User: The target is a MIP18 family-like domain-containing protein from Actinomycetota, and the binder is an 83-residue minibinder. Where do they meet?

Target sequence: MYQSEHVQADPVELPVVPSAQAPTGGDDSHPLVPEIRDRLLDVIDPDLGVNIIDLGFVRKIAVENRTAILTMTLTSAACPLTGVMEDQIRTELVGDIALVDDFRIDWEWTPAWTPAEISPEGREQLRAIGFTI

Starting binder: MDEVLEEYLKRMRDVVRRTGDLERAKEIQKEMFKYMEEKSAGMPPEERRERLRKYPIEANELIAEGRRRERRRRRRRAKKASQ

The two are predicted to dock like this:
């Protein structure tokens, strides 16, 4: 199909009245957004040992129909780990004491991730294992 | 240095599992990171990362465990209050 993976349906069958400016991106002001972010602090990158929020891998969090929509990126070196990261995210968001029914990751490779996106907390931890940052 | 780092993890583990004092556990974690940065300066960077990265991983797992324990406790209190 020519359509991207994020286009869900045949245009003829789509609702003709779209919700105001939130087609696939969800509501980033949803009350669950801060709680989802807090859960993601528990998702630890297995190579760097720092959580994905402090590494700057999570660019946006939104909710639509009890589904968390996570706009994420990674370093180019971390791309092979997407499956492991998805499993960890599932455990935190949909596992014990679930916040949502499901989640979706919208991968955003442009702009590319840079170290400027690492939080002060993330920098402290990376310096502890020898990064000059 | 490994013995000192294992002692930091033991202290964190005790605090998380015995008292649930997450703020104290986070203080111990920051002390450990500062110790690591200070004492690993003479080690080649690749060796530092390979040898030492398990300690941040384990420390962050303990903090995550502490947060999960707190969430379960809050859920139990909420259910009891609603009965």
């Amino acid at each position: 199909m020519y359509q991207s993976e994020h286009v869900q349906a045949d245009p003829v069958e789509l609702p003709v009245v779209p919700s105001a400016q939130a087609p696939t991106g969800g509501d980033d002001s949803h009350p669950l957004v801060p709680e989802i972010r807090d859960r993601l602090l528990d998702v630890i990158d297995p190579d760097l040992g720092v959580n994905i929020i402090d590494l700057g891998f999570v660019r946006k969090i939104a909710v639509e129909n009890r589904t968390a929509i996570l706009t994420m990126t990674l370093t180019s070196a971390a791309c092979p780990l997407t499956g492991v990261m998805e499993d960890q995210i599932r455990t935190e968001l949909v596992g014990d004491i679930a916040l949502v029914d499901d989640f979706r990751i919208d991968w955003e490779w442009t702009p590319a991730w840079t170290p400027a996106e690492i939080s002060p907390e993330g920098r402290e931890q990376l310096r502890a294992i020898g990064f000059t940052i | 240095m490994d013995e000192v780092l294992e002692e930091y993890l033991k202290r964190m583990r005790d605090v998380v599992r015995r008292t649930g004092d997450l703020e104290r556990a986070k203080e111990i974690q920051k002390e450990m990171f500062k110790y690591m940065e200070e004492k690993s300066a003479g080690m080649p960077p690749e060796e530092r990362r390979e040898r030492l990265r398990k300690y941040p991983i384990e420390a962050n797992e303990l903090i995550a465990e502490g947060r999960r324990r707190e969430r379960r406790r809050r859920r139990r209190r909420a259910k009891k209050a609603s009965q």

Reply: Binder helices 2 and 3 lie across a site with two characters. One part of the target is largely acidic, with Asp38, Asp42, Glu92 and Asp96 near Arg39. The other includes the loop from Ile44 to Val50 and the stretch from Glu124 to Phe131, offering nonpolar side chains and exposed backbone. All structures and binding outcomes here come from computation, not measurement.

User: Each design is compared with the best so far, the parent sequence. What does Arg68Gln/Arg75Leu do?

Reply: It scores level with the parent sequence. Both arginines, on helix 3, give up their salt bridges, to target Glu92 and Asp96 respectively. Leu75 still rests against target Ile97, and binder Arg71 picks up target Asp38, which may compensate.

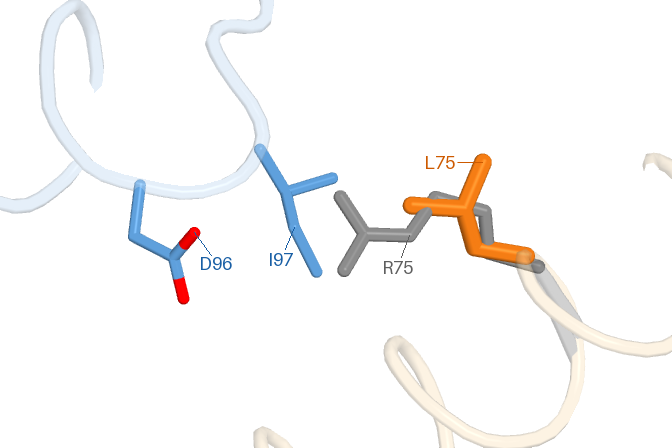
Arg75Leu beside target Asp96 and Ile97, with the old side chain gray, the new one orange and target residues blue. Dashes in these pictures mark polar contacts in a single prediction; the description keeps to bonds found in a majority of the models.

User: And Arg53Tyr/Arg71Glu?

Reply: This is predicted to impair binding severely. Glu71 pairs with target Arg39 but forfeits the bridges to target Asp42 and Glu92, and binder Arg72 loses target Asp96. Tyr53, like the arginine before it, only grazes the target. Placing a negative charge among acids is the likelier cause.

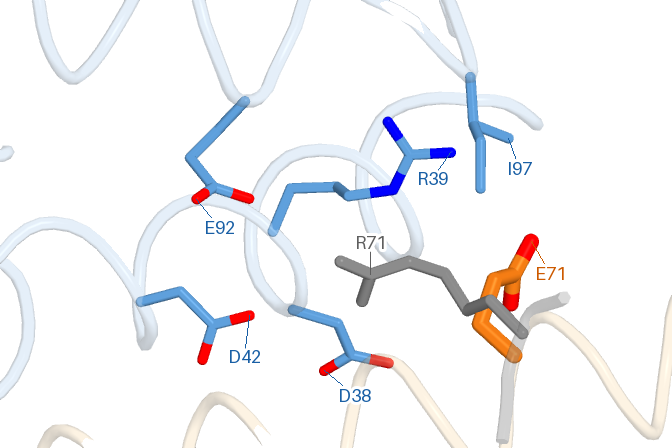
Arg71Glu with target Asp38, Arg39, Asp42 and Glu92.

User: How about Glu61Gln/Arg75Met?

Reply: Predicted binding is essentially unchanged. Position 61 loses only a faint contact with target Ile44. Met75 keeps the packing on target Ile97 without the bridge to Asp96, again suggesting that position 75 needs no charge.

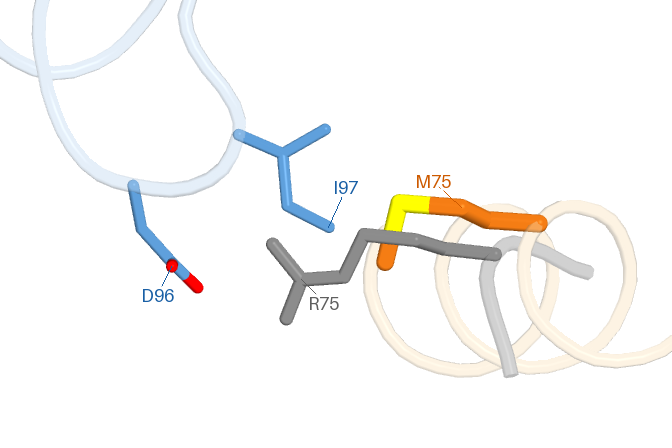
Arg75Met near target Asp96 and Ile97.

User: What happens with Lys30Arg/Met36Lys, on helix 2?

Reply: The design scores far below the parent sequence. Arg30 fails to keep the lysine's salt bridge with target Glu124. Lys36 hydrogen-bonds to the backbone of target Ala128, where methionine packs, and binder Phe33 and Arg75 also lose contacts. A charge may suit that nonpolar spot poorly, though neither substitution is tested alone.

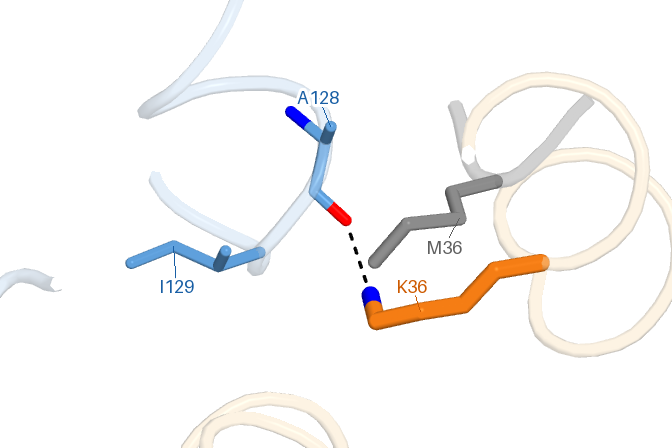
Met36Lys next to target Ala128 and Ile129.

User: What about Gln29Phe/Pro56Leu?

Reply: The pair is predicted to improve binding, so it becomes the parent sequence. Leu56 retains proline's contact with target Ile129 and extends to Gln125, while Phe29 brushes Gln125 where glutamine makes no lasting contact. Replacing proline may also steady helix 3. The gain belongs to the pair, and comes despite binder Lys30 and Met36 losing their contacts.

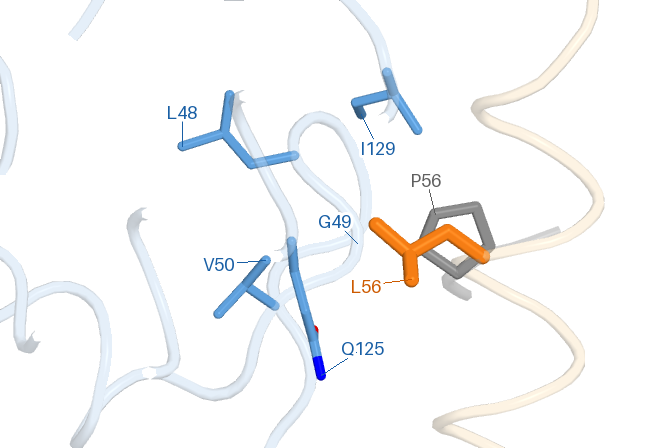
Pro56Leu among target Gly49, Gln125 and Ile129.

User: How does Leu52Val/Arg68Leu fare?

Reply: It is predicted to diminish binding. Val52 still touches target Ile129, but Leu68 loses the bridge to target Glu92 and a hydrogen bond to the Asp42 backbone. Since an earlier design tolerates losing Arg68, suspicion falls partly on valine, which is shorter than leucine and less suited to a helix.

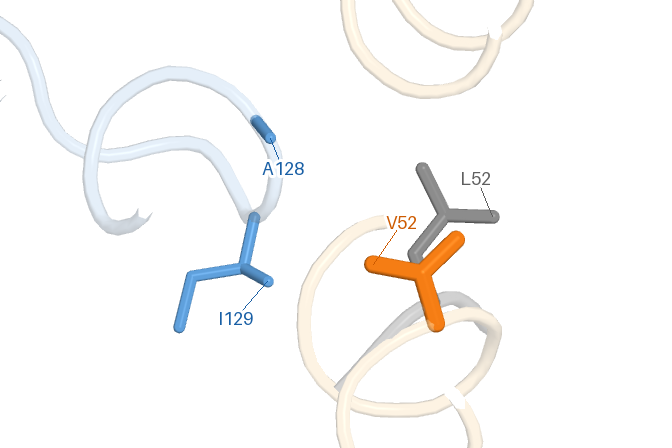
Leu52Val facing target Ala128 and Ile129.

User: And Ala64Pro/Arg68Tyr?

Reply: That scores well below the parent sequence, a large drop. Pro64 sits against target Asp42 as alanine does, while Tyr68 keeps none of arginine's contacts. Proline cannot donate a backbone hydrogen bond, so it may distort helix 3 just where it meets the target's acids.

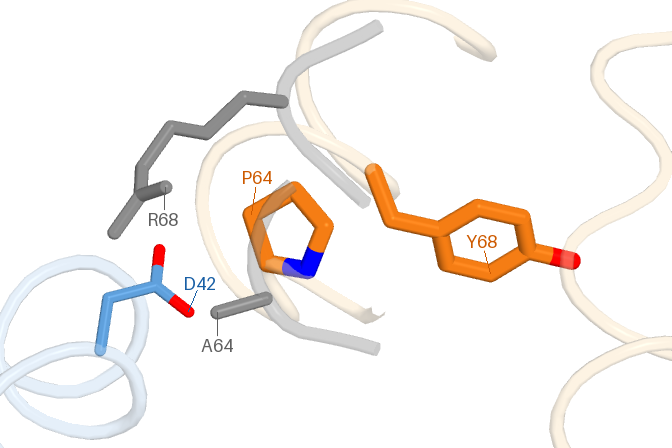
Arg68Tyr/Ala64Pro near target Asp42, with the old binder laid onto the new pose.

User: What comes of Leu56Tyr/Arg67His?

Reply: The design is predicted to impair binding sharply. His67 hydrogen-bonds to target Asp42, but arginine's salt bridges to target Asp38 and Asp42 disappear. Tyr56 adds a hydrogen bond to target Gln125, while binder Asn60 loses its own and binder Leu52 leaves target Ile129. Lost charge pairing and crowding by the ring could both contribute.

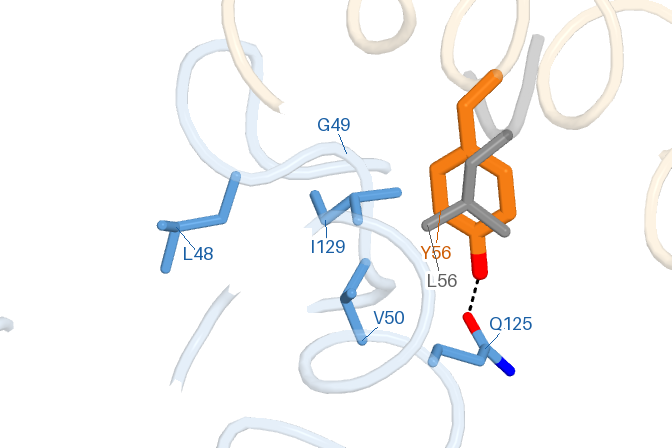
Leu56Tyr with target Gly49, Gln125 and Ile129.

User: Next is Phe33Glu/Leu56Gly.

Reply: It scores about even with the parent sequence. Gly56 gives up leucine's packing, and Glu33 still lies on target Gln125 and Ala128 but brings its charge near Glu124. Meanwhile binder Phe29, Lys30 and Met36 gain contacts with that target helix. These may offset the losses, so a large side chain at 56 does not appear essential.

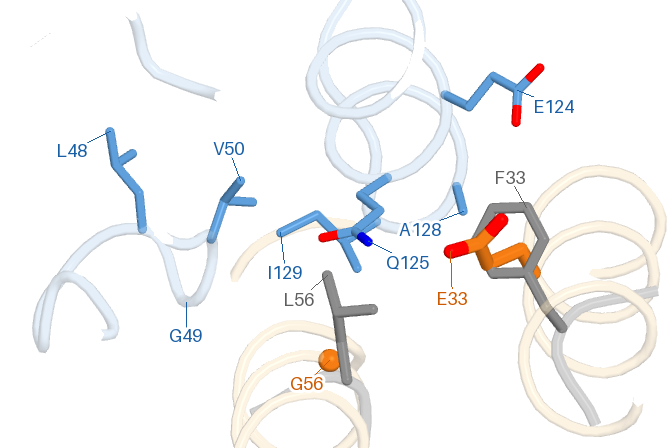
Phe33Glu/Leu56Gly with target Gly49, Glu124, Gln125, Ala128 and Ile129.

User: What does Met32Ile/Arg53Lys give?

Reply: This is predicted to boost binding, and both substitutions carry forward. Lys53 keeps the hydrogen bond to the backbone of target Asp47 and adds a salt bridge to its side chain. Position 32 makes no stable target contact either way, but could influence how helix 2 sits, as binder Phe29 and Met36 now pack on target Gln125 and Ala128. The credit cannot be divided.

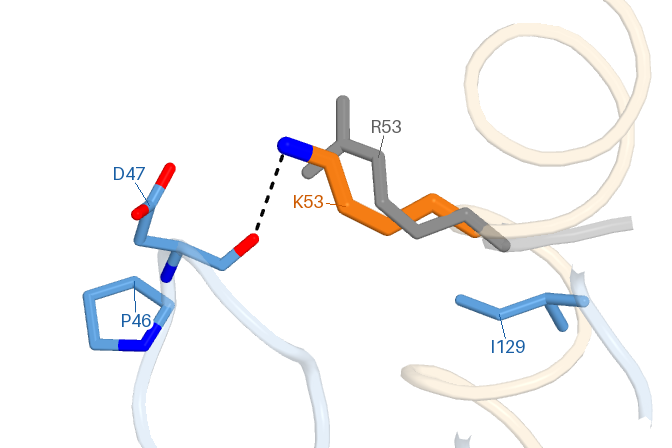
Arg53Lys beside target Pro46, Asp47 and Ile129.

User: And Ala64Arg/Arg67Gln?

Reply: Together they are predicted to diminish binding greatly. Gln67 only skims target Asp42, losing the bridges to Asp38 and Asp42 and the packing on Leu41. Arg64 lies against target Asp42 without forming a salt bridge. The placement of the positive charge apparently matters, since the binder's net charge is the same.

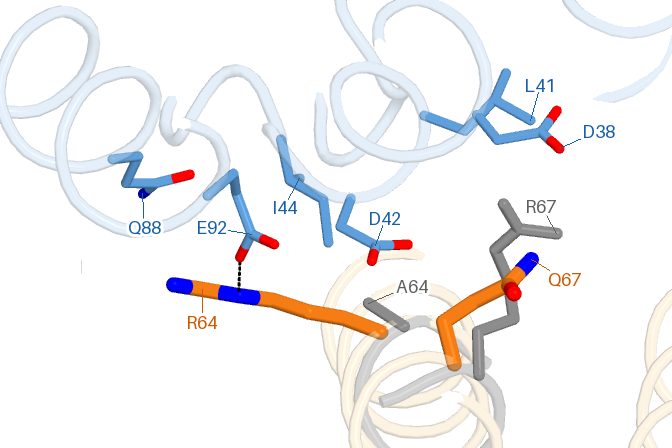
Arg67Gln/Ala64Arg with target Asp38, Leu41, Asp42 and Glu92.

User: How about Phe29Asp/Arg48Ile?

Reply: It scores below the parent sequence. Asp29 loses the contact with target Gln125. Ile48 packs on target Ile129 and Gly130, but its side chain cannot replace arginine's hydrogen bonds to the backbone of target Arg127 and Ala128. Binder Arg49 also loses its backbone bond with target Ile129, so the hold on the end of this target helix may loosen.

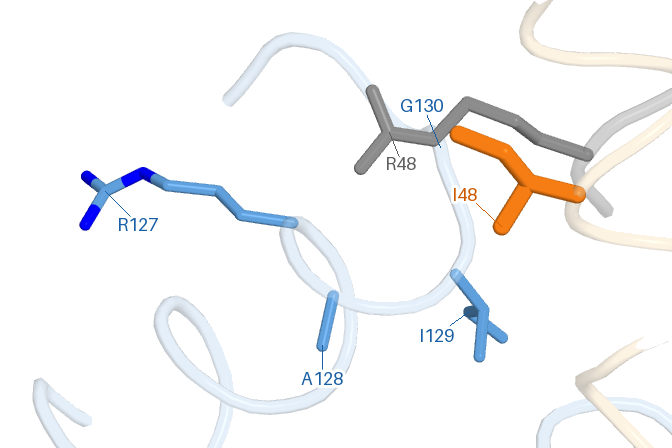
Arg48Ile against target Arg127, Ala128, Ile129 and Gly130.

User: What about Phe29Glu/Lys53Arg?

Reply: Predicted binding hardly moves. Glu29 no longer touches target Gln125, and Arg53 keeps the backbone hydrogen bond to target Asp47 without the salt bridge. Neither the ring nor that bridge seems essential, which points toward position 48 as the source of the previous design's drop.

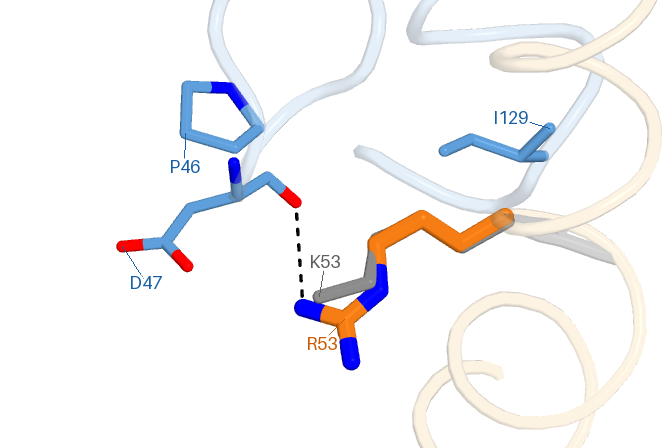
Lys53Arg near target Pro46, Asp47 and Ile129.

User: What is the result of Phe33Leu/Arg75Trp?

Reply: It scores above the parent sequence and takes its place. Leu33 keeps the packing on target Gln125 and Ala128 and adds Glu124. Trp75 lies on target Ile97, as arginine does, but offers a broad, largely nonpolar ring. Better fit at either end of the interface could explain the gain, which comes even though binder Lys53 loses its bridge to target Asp47.

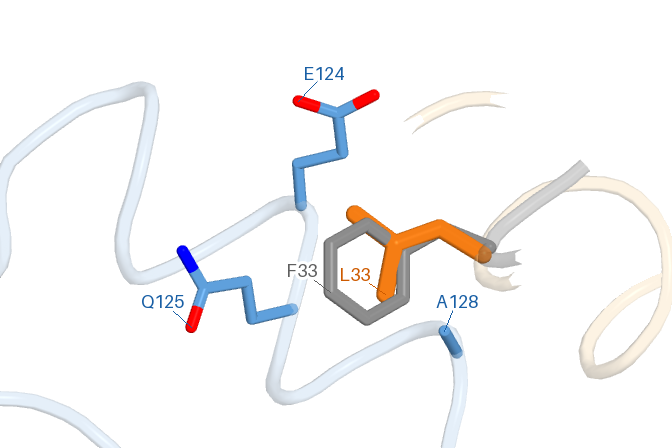
Phe33Leu on target Glu124, Gln125 and Ala128.

User: And Pro45Leu/Arg67Tyr?

Reply: This design is predicted to impair binding. Leu45 makes firmer contact with target Gly130 than proline does, but Tyr67 scarcely reaches target Asp42 and loses Asp38 and Leu41. As with histidine and glutamine there, the missing salt bridges are a likely cause.

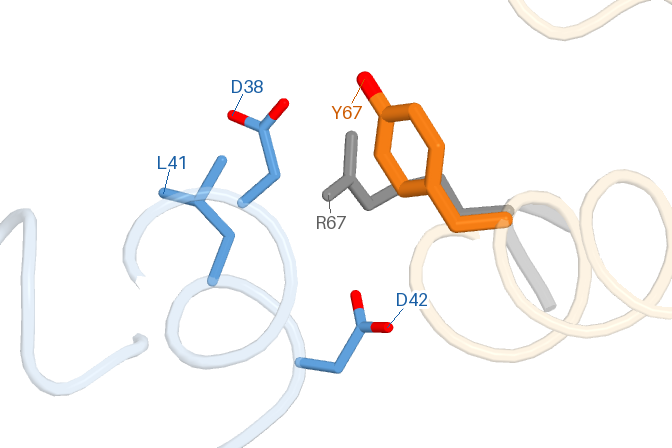
Arg67Tyr with target Asp38, Leu41 and Asp42.

User: How does Arg48Lys/Lys53Arg compare?

Reply: The design scores on a par with the parent sequence. Lys48 stays on target Ile129 and Gly130 but drops the backbone bonds to Arg127 and Ala128. Arg53 adds a bond to the target Pro46 backbone, a bridge to Asp47 and packing on Ile129. Either these compensate, or a long basic side chain at 48 is enough.

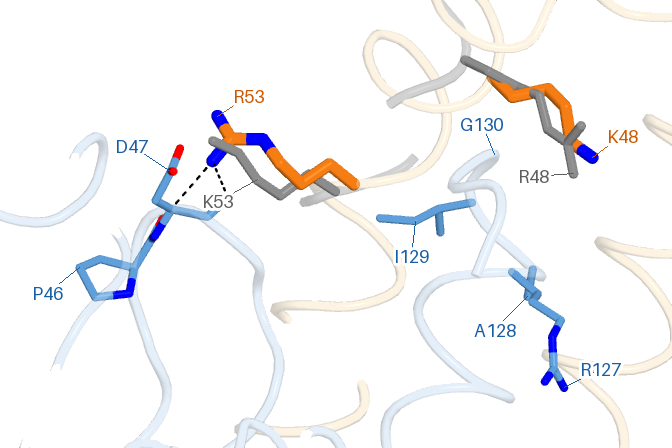
Arg48Lys/Lys53Arg with target Pro46, Asp47 and Arg127 through Gly130.

User: What happens with Met36Tyr/Asn60Met?

Reply: The combination is predicted to diminish binding heavily, and its placement on the target is too uncertain to describe new contacts. In the parent sequence, Met36 packs on target Ala128 and Ile129, while Asn60 touches target Ile44 and hydrogen-bonds to the Gly49 backbone and Gln125. Methionine cannot reproduce those bonds, and tyrosine may be too bulky, but the cause is unresolved.

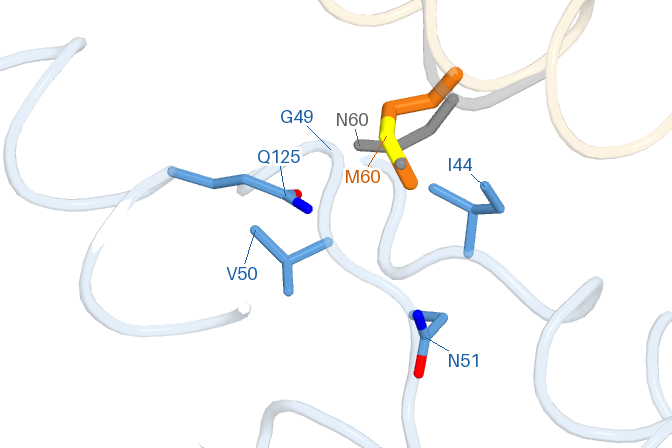
Asn60Met among target Ile44, Gly49 and Gln125.

User: And Glu37Met/Arg68Val?

Reply: Predicted binding stays about the same. Met37 packs on target Arg127 and Ala128, which glutamate only brushes, while Val68 gives up the bridge to target Glu92. The effects may cancel, or both may be small.

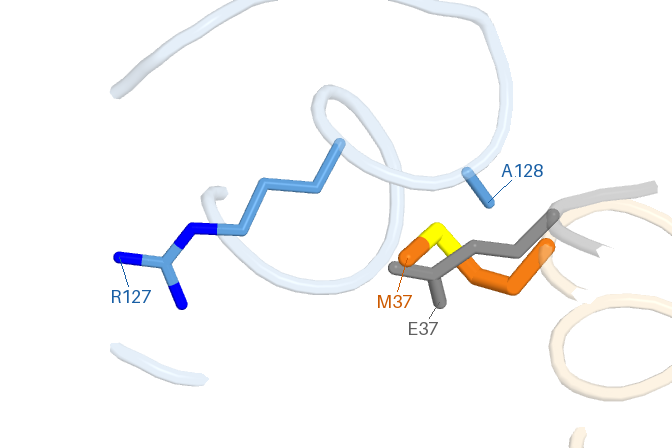
Glu37Met beside target Arg127 and Ala128.

User: What about Tyr8Phe/Ala41Lys?

Reply: It scores much like the parent sequence. Binder position 8, in helix 1, and position 41, in a loop, make no persistent target contact before or after, which fits the lack of effect.

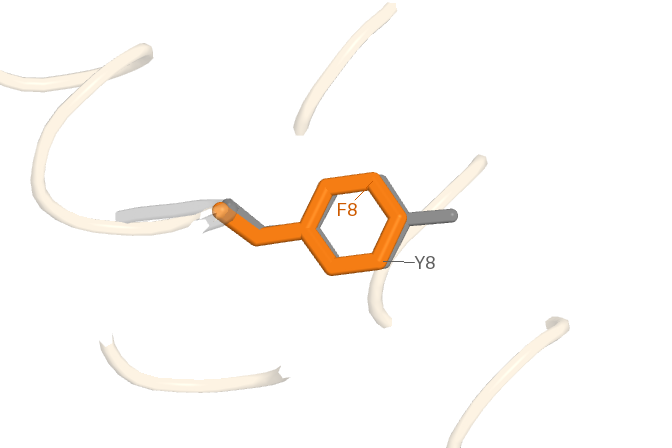
Tyr8Phe, with no target residue close enough to be drawn.

User: Which design is best overall?

Reply: The one carrying Gln29Phe/Met32Ile/Phe33Leu/Arg53Lys/Pro56Leu/Arg75Trp. It scores far above the starting binder, and its interface is predicted with confidence.

Final binder: MDEVLEEYLKRMRDVVRRTGDLERAKEIFKEILKYMEEKSAGMPPEERRERLKKYLIEANELIAEGRRRERRRRWRRAKKASQ

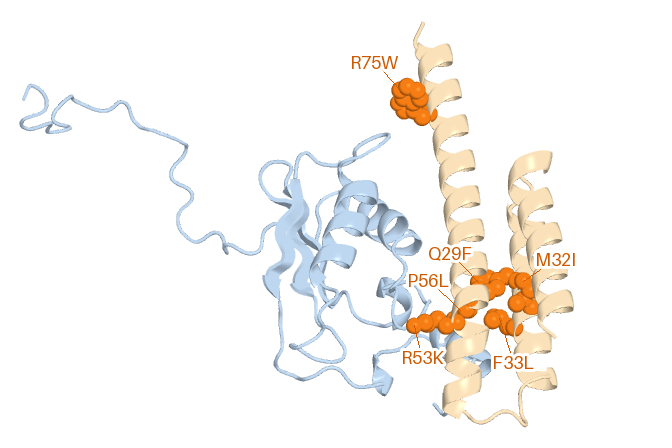
The final complex, with the target pale blue, the binder pale orange and the side chains that differ from the start as orange spheres.

User: So what does this target want from a binder?

Reply: With the caveat that substitutions always come in pairs here, the predictions favor arginines at binder positions 67 and 71, facing target Asp38, Asp42 and Glu92. Every design replacing either scores lower. Arg68 and Arg75 are more dispensable, and the best design puts tryptophan at 75, against target Ile97.

Around target Gln125, Ala128 and Ile129, they favor medium-sized nonpolar side chains: Leu33, Met36, Leu52 and Leu56, although 33 and 56 allow alternatives. Polar contacts complete the interface, with Asn60 linking target Gly49 and Gln125, Lys30 pairing with target Glu124, Arg49 holding the backbone of target Ile129 and Gly130, and either arginine or lysine at 48 and 53.

The predictions argue against an acid at 71, proline or arginine in place of the small Ala64, lysine at 36, tyrosine at 36 or 56, and nonpolar replacements at 48 or 60. A new contact does not reliably make up for a displaced salt bridge or hydrogen bond.